The starting design was a nanobody (VHH) of 113 residues, set against an ester cyclase from Oceanospirillaceae; the target sequence may be a single domain of that protein. All structures and binding outcomes here came from computation, and none was measured. Residues are numbered sequentially along each chain, without an antibody numbering scheme.

Target: MTEDNKKLVEQFIYHAWGKGRYHLVRQMIARDFLYHACQSMATNGIDVLIDEIDTLRKALGDFDLVIEDILGEGDRVISVMTLCGTFNKSVFGISPNQKAIGITCAITWQLQRGRVRHMNVMIDMANIQRQLAAA

Starting design: QVQLQESGGGLVQAGGSLRLSCAASGNTFGLKIMGWYRQAPGKEREFVAAITDRGKKLYADSVKGRFTISRDNAKNTVYLQMNSLKPEDTAVYYCASKFGYYWGQGTQVTVSS

Backbone model:
């Protein structure tokens, strides 16, 4: 069950951020799915999550992702990933600089009956700011 | 603790080539993204190239077509092949992981005209 939950999260990450297969992402969520962006304290649904993912994927040219770690216990999973590419379009209120960037985020997940019920996304904004200052 | 050690720097004439190496040792957890930055005297450190553990490569526009990044995952080593070197490539070259979470000590590259 914990290993099934970790596999589900890995699949979700690759469909959502990796490939932009949003129709598959919509099939992986619970009826009462909620997404929290920890930085904004906002509570959002699947449409907002997909829009934010799509914006980010389009902002980074030669987009790729690396899953750094996935840990699980019961119905909870924590994942850390880095999204990378060339910073070509505005995202997070930051103007593009056409240089390489890596965006590291941690996500906490709650799974229910093989579906994603809750997500909380935390982005390492301090590291983004350091990269932009060095660019 | 991760340790990144660069080698292969030196003095070369314009138009020449050098190959830099960066060997990672110690706790290599999280070294899935490796790369190179450089810093010329009086300038800010700038991105040169990065490579993921799956072989996806990113380059600064200033080095595209002249520099090639590669890696040997078994040796935890990343390479930068620098061809058609120009005086403006003169800098200290730093190995970095995860876009600057870890840094090496740097190796000097000097390109004479």
């Amino acid at each position: 069950m914990t290993e099934d939950n970790k596999k589900l999260v890995e699949q979700f990450i690759y469909h959502a951020w990796g490939k932009g297969r949003y129709h598959l992402v919509r099939q992986m969520i619970a009826r009462d799915f909620l997404y929290h962006a920890c930085q904004s304290m906002a509570t959002n649904g699947i449409d907002v999550l997909i829009d934010e993912i799509d914006t980010l994927r389009k902002a980074l040219g030669d987009f790729d992702l690396v899953i750094e770690d996935i840990l699980g216990e019961g119905d909870r999973v924590i994942s850390v990933m880095t999204l990378c590419g060339t910073f070509n379009k505005s995202v997070f209120g930051i103007s593009p600089n056409q240089k390489a960037i890596g965006i590291t985020c941690a996500i906490t997940w709650q799974l229910q009956r093989g579906r994603v019920r809750h997500m909380n996304v935390m982005i390492d904004m301090a590291n983004i700011q350091r990269q932009l200052a060095a660019a | 603790q991760v340790q990144l050690q660069e080698s292969g720097g030196g003095l070369v004439q314009a138009g020449g080539s050098l190959r830099l190496s960066c060997a990672a040792s110690g706790n290599t957890f999280g070294l899935k993204i490796m790369g190179w930055y450089r810093q010329a005297p009086g300038k800010e450190r700038e991105f040169v190239a990065a490579i993921t553990d799956r072989g996806k490569k990113l380059y600064a526009d200033s080095v595209k077509g002249r520099f090639t990044i590669s890696r040997d995952n078994a040796k935890n080593t990343v390479y930068l092949q620098m061809n058609s070197l120009k005086p403006e490539d003169t800098a200290v070259y730093y190995c970095a992981s995860k876009f600057g979470y870890y840094w090496g000590q740097g190796t000097q590259v000097t390109v004479s005209s």

The nanobody lay across a set of target strands. Its CDR1 residues Phe29, Lys32 and Ile33 covered the target's Val66, Ile67, Asp69 and Thr82. In CDR2, Thr52 also met Val66, Arg54 formed a salt bridge with the target's Asp64, and Lys56 and Leu58 lay near the target's Asp62 and Gly85, respectively. From CDR3, Lys98, Phe99 and Tyr101 reached across the strands to the target's Asp124 and helical Asn127, while framework Phe47 rested on the target's Ala100.

Each step made one swap in the incumbent, the best design so far, and was judged against it.

## Step 1: G30S

Gly30, in the binder's CDR1, only grazed the target's Glu68. Swapping it for serine was expected to make little difference to binding. Ser30 found no lasting partner, although the binder's Lys98 gained a salt bridge to Glu68 and its Phe99 reached the target's Gln131. The small hydroxyl side chain apparently had little to do here, and the starting design remained the incumbent.

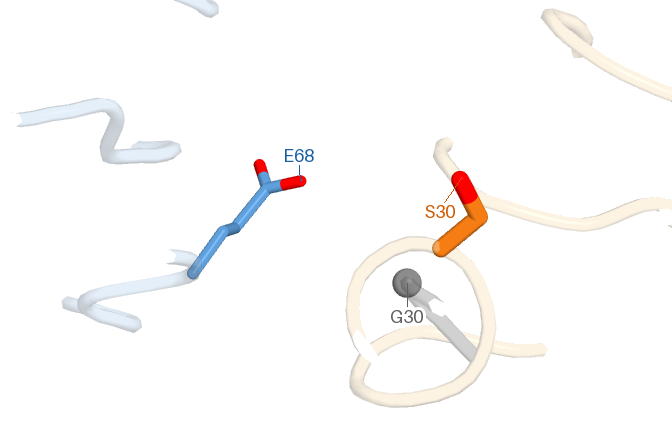
The G30S swap beside Glu68, with the old side chain in gray, the new one in orange and target residues in blue. Each close-up shows one of several predicted models, with close polar atoms joined by dashes; the discussion ignores those that don't recur across predictions.

## Step 2: K56R

Lys56 of CDR2 lay against the target's Asp62 and Asp64. With arginine in its place, predicted binding was about the same. Arg56 hydrogen-bonded to the backbone of Asp62 and stayed against Asp64. Either long, positive side chain seemed to suit this acidic patch, and lysine was retained.

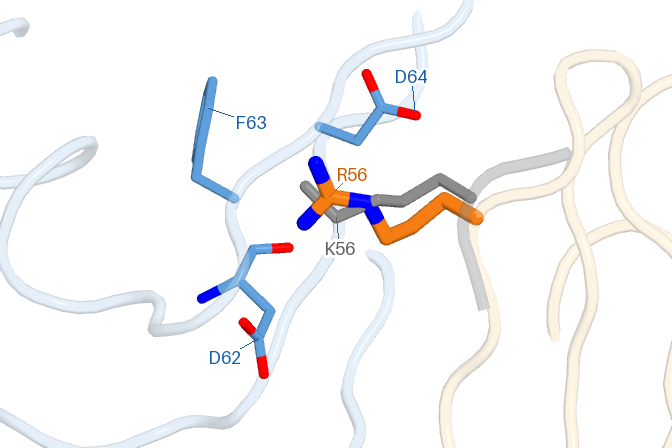
The K56R swap with target residues Asp62, Phe63 and Asp64.

## Step 3: F99L

The CDR3 ring of Phe99 covered the target's Cys84, Ile101 and Gly102. A leucine here was expected to hurt binding. Leu99 held only Ile101, and a new salt bridge from the binder's Lys98 to the target's Glu68 did not compensate. Glycine leaves a strand's backbone exposed, and a flat ring probably covered that surface better than a smaller, branched side chain. Phe99 stayed.

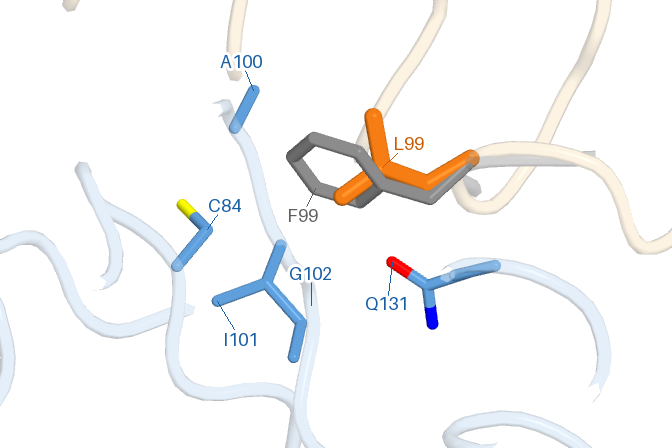
The F99L swap with target residues Cys84, Ala100, Ile101, Gly102 and Gln131.

## Step 4: L58H

Leu58, in CDR2, rested on the target's Gly85. Histidine was expected neither to help nor to hurt. His58 merely brushed the target's Asp62, Asp64 and Cys84. Elsewhere, the binder's Lys32 gained contact with the target's Glu68, while Lys56 lost Asp62. The small polar ring seemed to exchange one modest contact for several faint ones, and the incumbent stood.

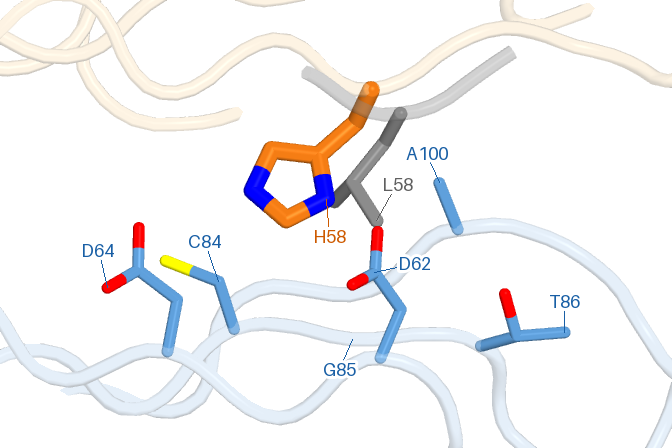
The L58H swap among target residues Asp62, Asp64, Cys84, Gly85 and Ala100.

## Step 5: T52Y

Thr52 of CDR2 sat against the target's Val66. Putting tyrosine there was expected to hurt. The complex could not be placed with confidence, so Tyr52 had no reliable contacts to interpret. A large ring may simply not have fitted where threonine lay close to the strand. The swap was dropped.

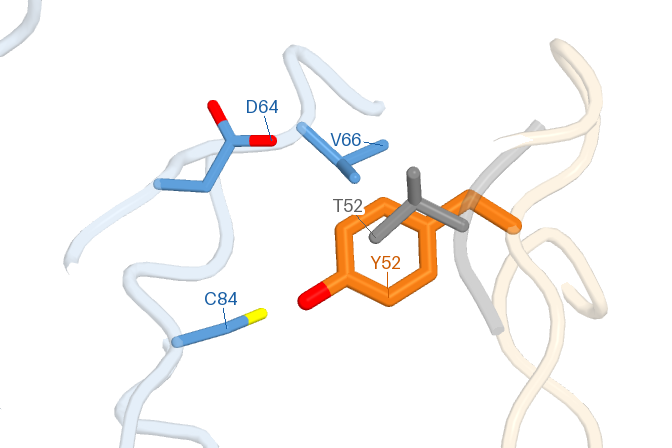
The T52Y swap near target residues Asp64, Val66 and Cys84.

## Step 6: F29L

Phe29, in CDR1, leaned on the target's Asp69. The swap to leucine left predicted binding essentially unchanged. Leu29 made only glancing contact with Glu68 and Asp69, and the binder's Lys32 picked up Glu68. A hydrophobic ring against an acidic side chain probably had little to contribute. With nothing gained, Phe29 remained.

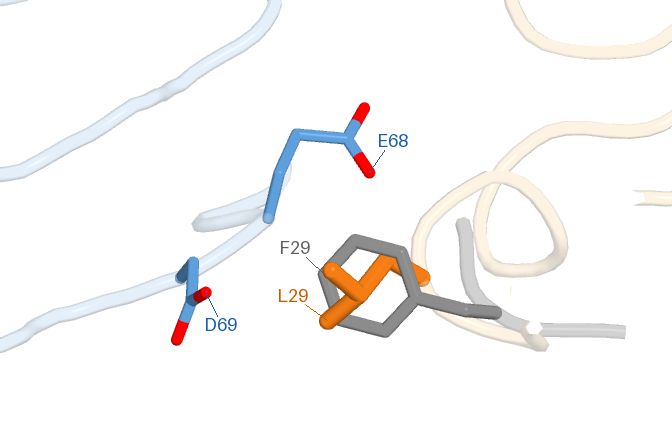
The F29L swap beside target residues Glu68 and Asp69.

## Step 7: K32D

Lys32 of CDR1 lay along the target's Val66 and hydrogen-bonded to the backbone of Ile67. Aspartate in its place was expected to hurt binding. The model gave no trustworthy arrangement of the two proteins, so the explanation is tentative. Aspartate is short, cannot donate that hydrogen bond from its charged side chain, and would bring negative charge near the target's Glu68 and Asp69. Lysine was kept.

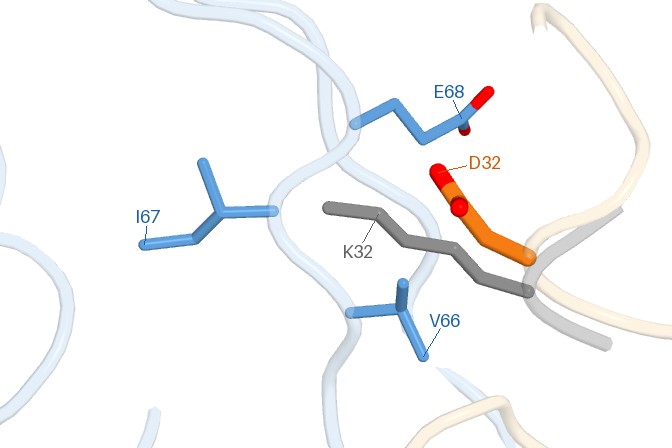
The K32D swap with target residues Val66, Ile67 and Glu68.

## Step 8: G30Q

The binder's Gly30, with its faint touch on the target's Glu68, was next swapped for glutamine. No real change in binding was expected. Gln30 likewise only skimmed Glu68. The binder's Phe99 gained the target's Gln131 and Tyr101 gained Thr104, while Phe29 lost Asp69. Together with the serine result, this suggested a tolerant position at the rim of the interface. The incumbent was unchanged.

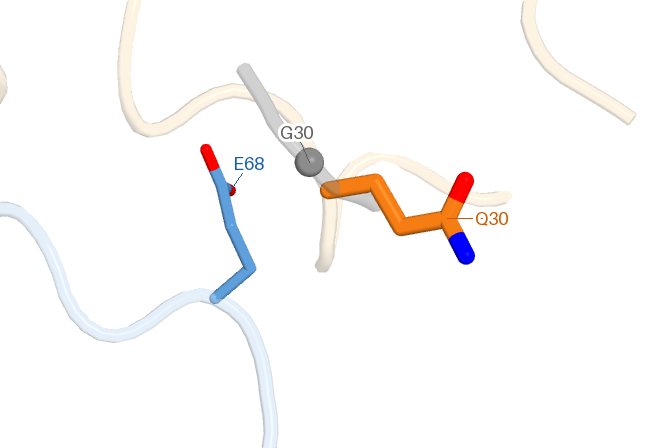
The G30Q swap beside the target's Glu68.

## Step 9: K98R

Lys98, in CDR3, contacted the target's Glu68 and Thr104. Replacing it with arginine was expected to help. Arg98 lay against Glu68 alone, without a salt bridge, while the binder's Leu58 gained the target's Cys84 and Phe99 gained Gln131. The benefit may have come from a subtle resettling of the interface, since the arginine's own contacts did not explain it. K98R was carried forward in the new incumbent.

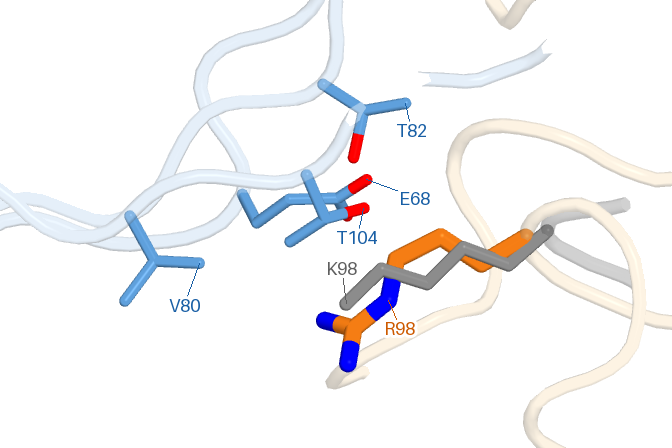
The K98R swap with target residues Glu68, Val80, Thr82 and Thr104.

## Step 10: I33F

Ile33 of CDR1 nestled against the target's Val66 and Thr82. Phenylalanine here was expected to hurt badly. Phe33 gave up both partners and met the target's Cys84 instead. The binder's Phe29 also lost the target's Glu68, and Leu58 lost Gly85. The ring was probably too bulky for this central spot and disturbed the fit on either side, so Ile33 stayed.

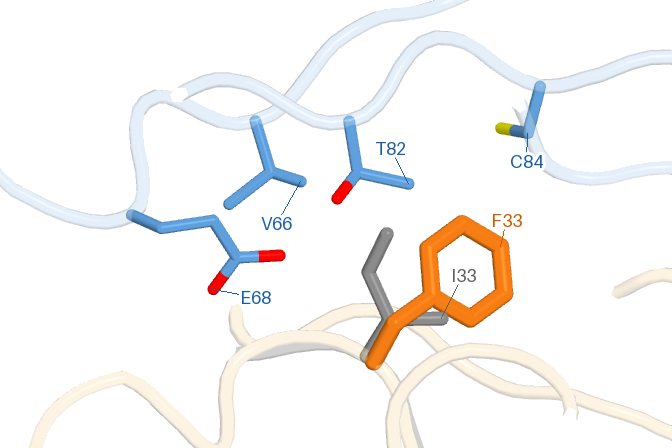
The I33F swap among target residues Val66, Glu68, Thr82 and Cys84.

## Step 11: I33V

The same isoleucine, between the target's Val66 and Thr82, was then shortened to valine. This was expected to leave binding much as it was. Val33 kept Val66 but not Thr82, and the binder's Leu58 lost the target's Cys84. Like isoleucine, valine branches at the beta carbon, and that compact shape appeared sufficient. The incumbent kept isoleucine.

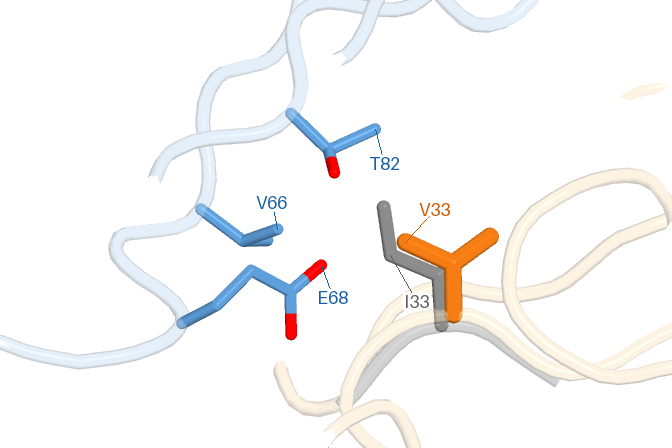
The I33V swap with target residues Val66, Glu68 and Thr82.

## Step 12: I33L

Leucine, an isomer of isoleucine, was also tried at the binder's position 33, facing the target's Val66 and Thr82. The swap was expected to hurt. Yet Leu33 kept both partners and added Cys84. The binder's Phe29 gained the target's Val80 and Phe99 gained Ala100, which Leu58 lost. These contacts did not account for the outcome. Leucine and phenylalanine both branch farther from the backbone, so the position plausibly preferred beta branching. The swap was set aside.

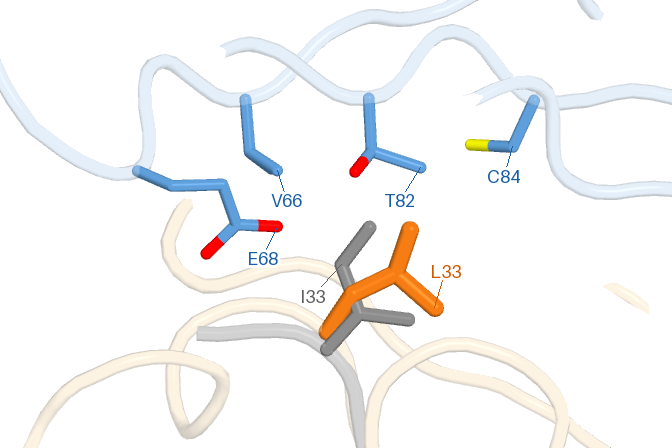
The I33L swap among target residues Val66, Glu68, Thr82 and Cys84.

## Step 13: R98T

The incumbent's Arg98 rested against the target's Glu68. With threonine there, binding was expected to hold roughly steady. Thr98 contacted the target's Thr82 instead, and the binder's Phe29 reached Val80. A short, neutral residue thus matched arginine, suggesting that positive charge was not essential at this position. Arg98 was retained.

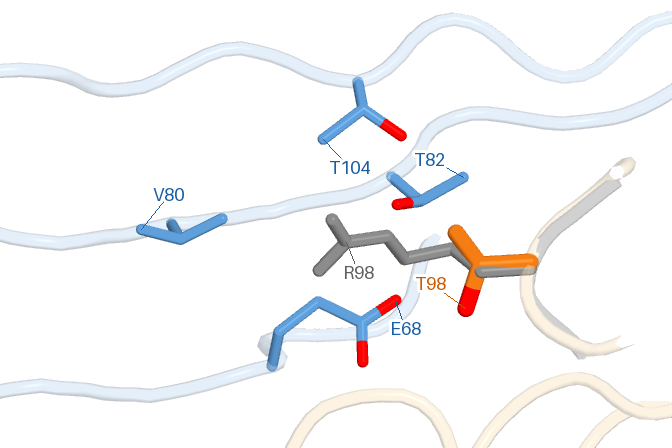
The R98T swap with target residues Glu68, Val80, Thr82 and Thr104.

## Step 14: R98Y

Arg98, whose partner was the target's Glu68, was next swapped for tyrosine. This was expected to hurt binding severely. Tyr98 nevertheless lay against Glu68 and hydrogen-bonded to it, so the contacts offered no clear cause. Perhaps a rigid ring strained a space that could accept either a flexible chain or a small residue. The incumbent stood.

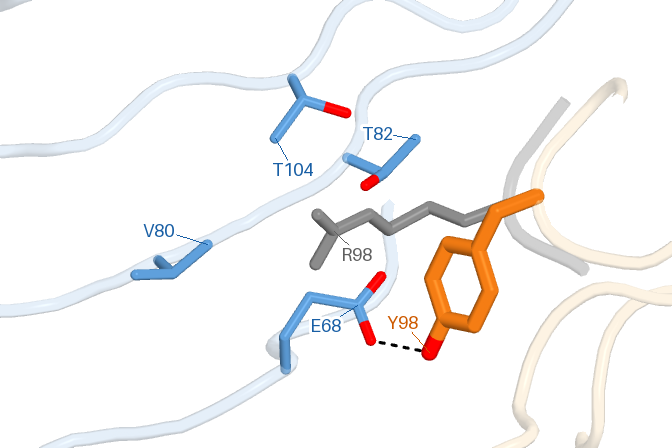
The R98Y swap with target residues Glu68, Val80, Thr82 and Thr104.

## Step 15: L58Y

In the incumbent, Leu58 of CDR2 touched the target's Cys84, Gly85 and Ala100. Tyrosine in this position was expected to help. Tyr58 kept those partners, extended to the target's Asp62 and hydrogen-bonded to its backbone. The binder's Ile33 gained Cys84 as Phe99 lost it. In the framework, Tyr37 met the target's Ala134, and Phe47 formed a backbone-to-backbone hydrogen bond with that same residue. Tyrosine probably combined broad coverage with a hydroxyl able to reach the target's loop, which neither leucine nor the shorter histidine offered. L58Y was carried forward.

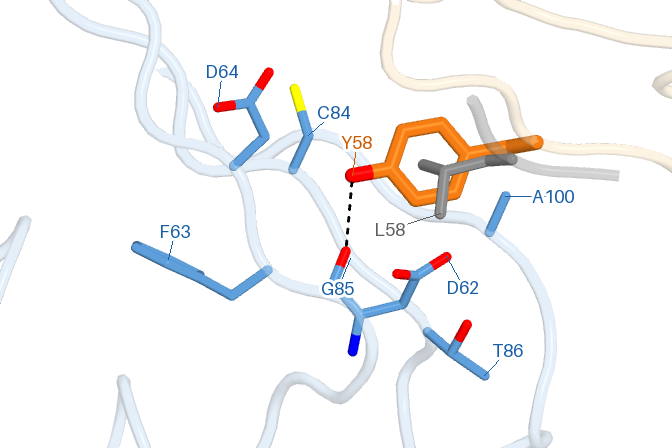
The L58Y swap among target residues Asp62, Asp64, Cys84, Gly85 and Ala100.

## The final design

The best design overall carried K98R and L58Y. It was predicted to bind far better than the start, and its interface was modelled with confidence.

Final design: QVQLQESGGGLVQAGGSLRLSCAASGNTFGLKIMGWYRQAPGKEREFVAAITDRGKKYYADSVKGRFTISRDNAKNTVYLQMNSLKPEDTAVYYCASRFGYYWGQGTQVTVSS

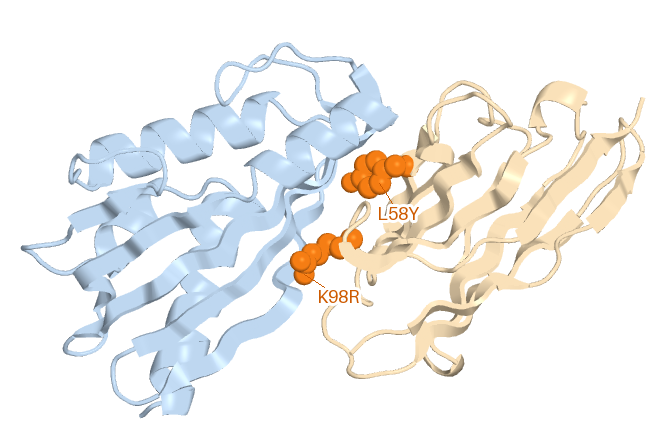
The whole final complex, with the target in pale blue, the binder in pale orange and the side chains that differ from the start as orange spheres.

The predictions favored a binder that fitted closely over the target's strands around Val66, Thr82, Cys84 and Gly102. That meant a beta-branched hydrophobic residue, isoleucine or valine, at binder position 33, and a small one such as threonine at 52. Rings were favored where they could spread across the surface: phenylalanine at 99, over the target's Ile101 and Gly102, and tyrosine at 58, over Cys84 and Gly85 with a hydrogen bond to the Asp62 backbone.

Along the target's acidic stretch from Asp62 to Asp69, the models supported lysine at binder position 32 and either lysine or arginine at 56. Arg54 and Tyr101 supplied polar links to the target's Asp64 and Asp124, although neither was varied. Position 98 did best with arginine or threonine, while 29 and 30 tolerated the swaps tried.

The predictions argued against aromatic rings at binder positions 33, 52 and 98, leucine at 33 or 99, and aspartate at 32. Extra contacts or a new hydrogen bond did not by themselves improve predicted binding; the side chain's shape apparently had to suit its place.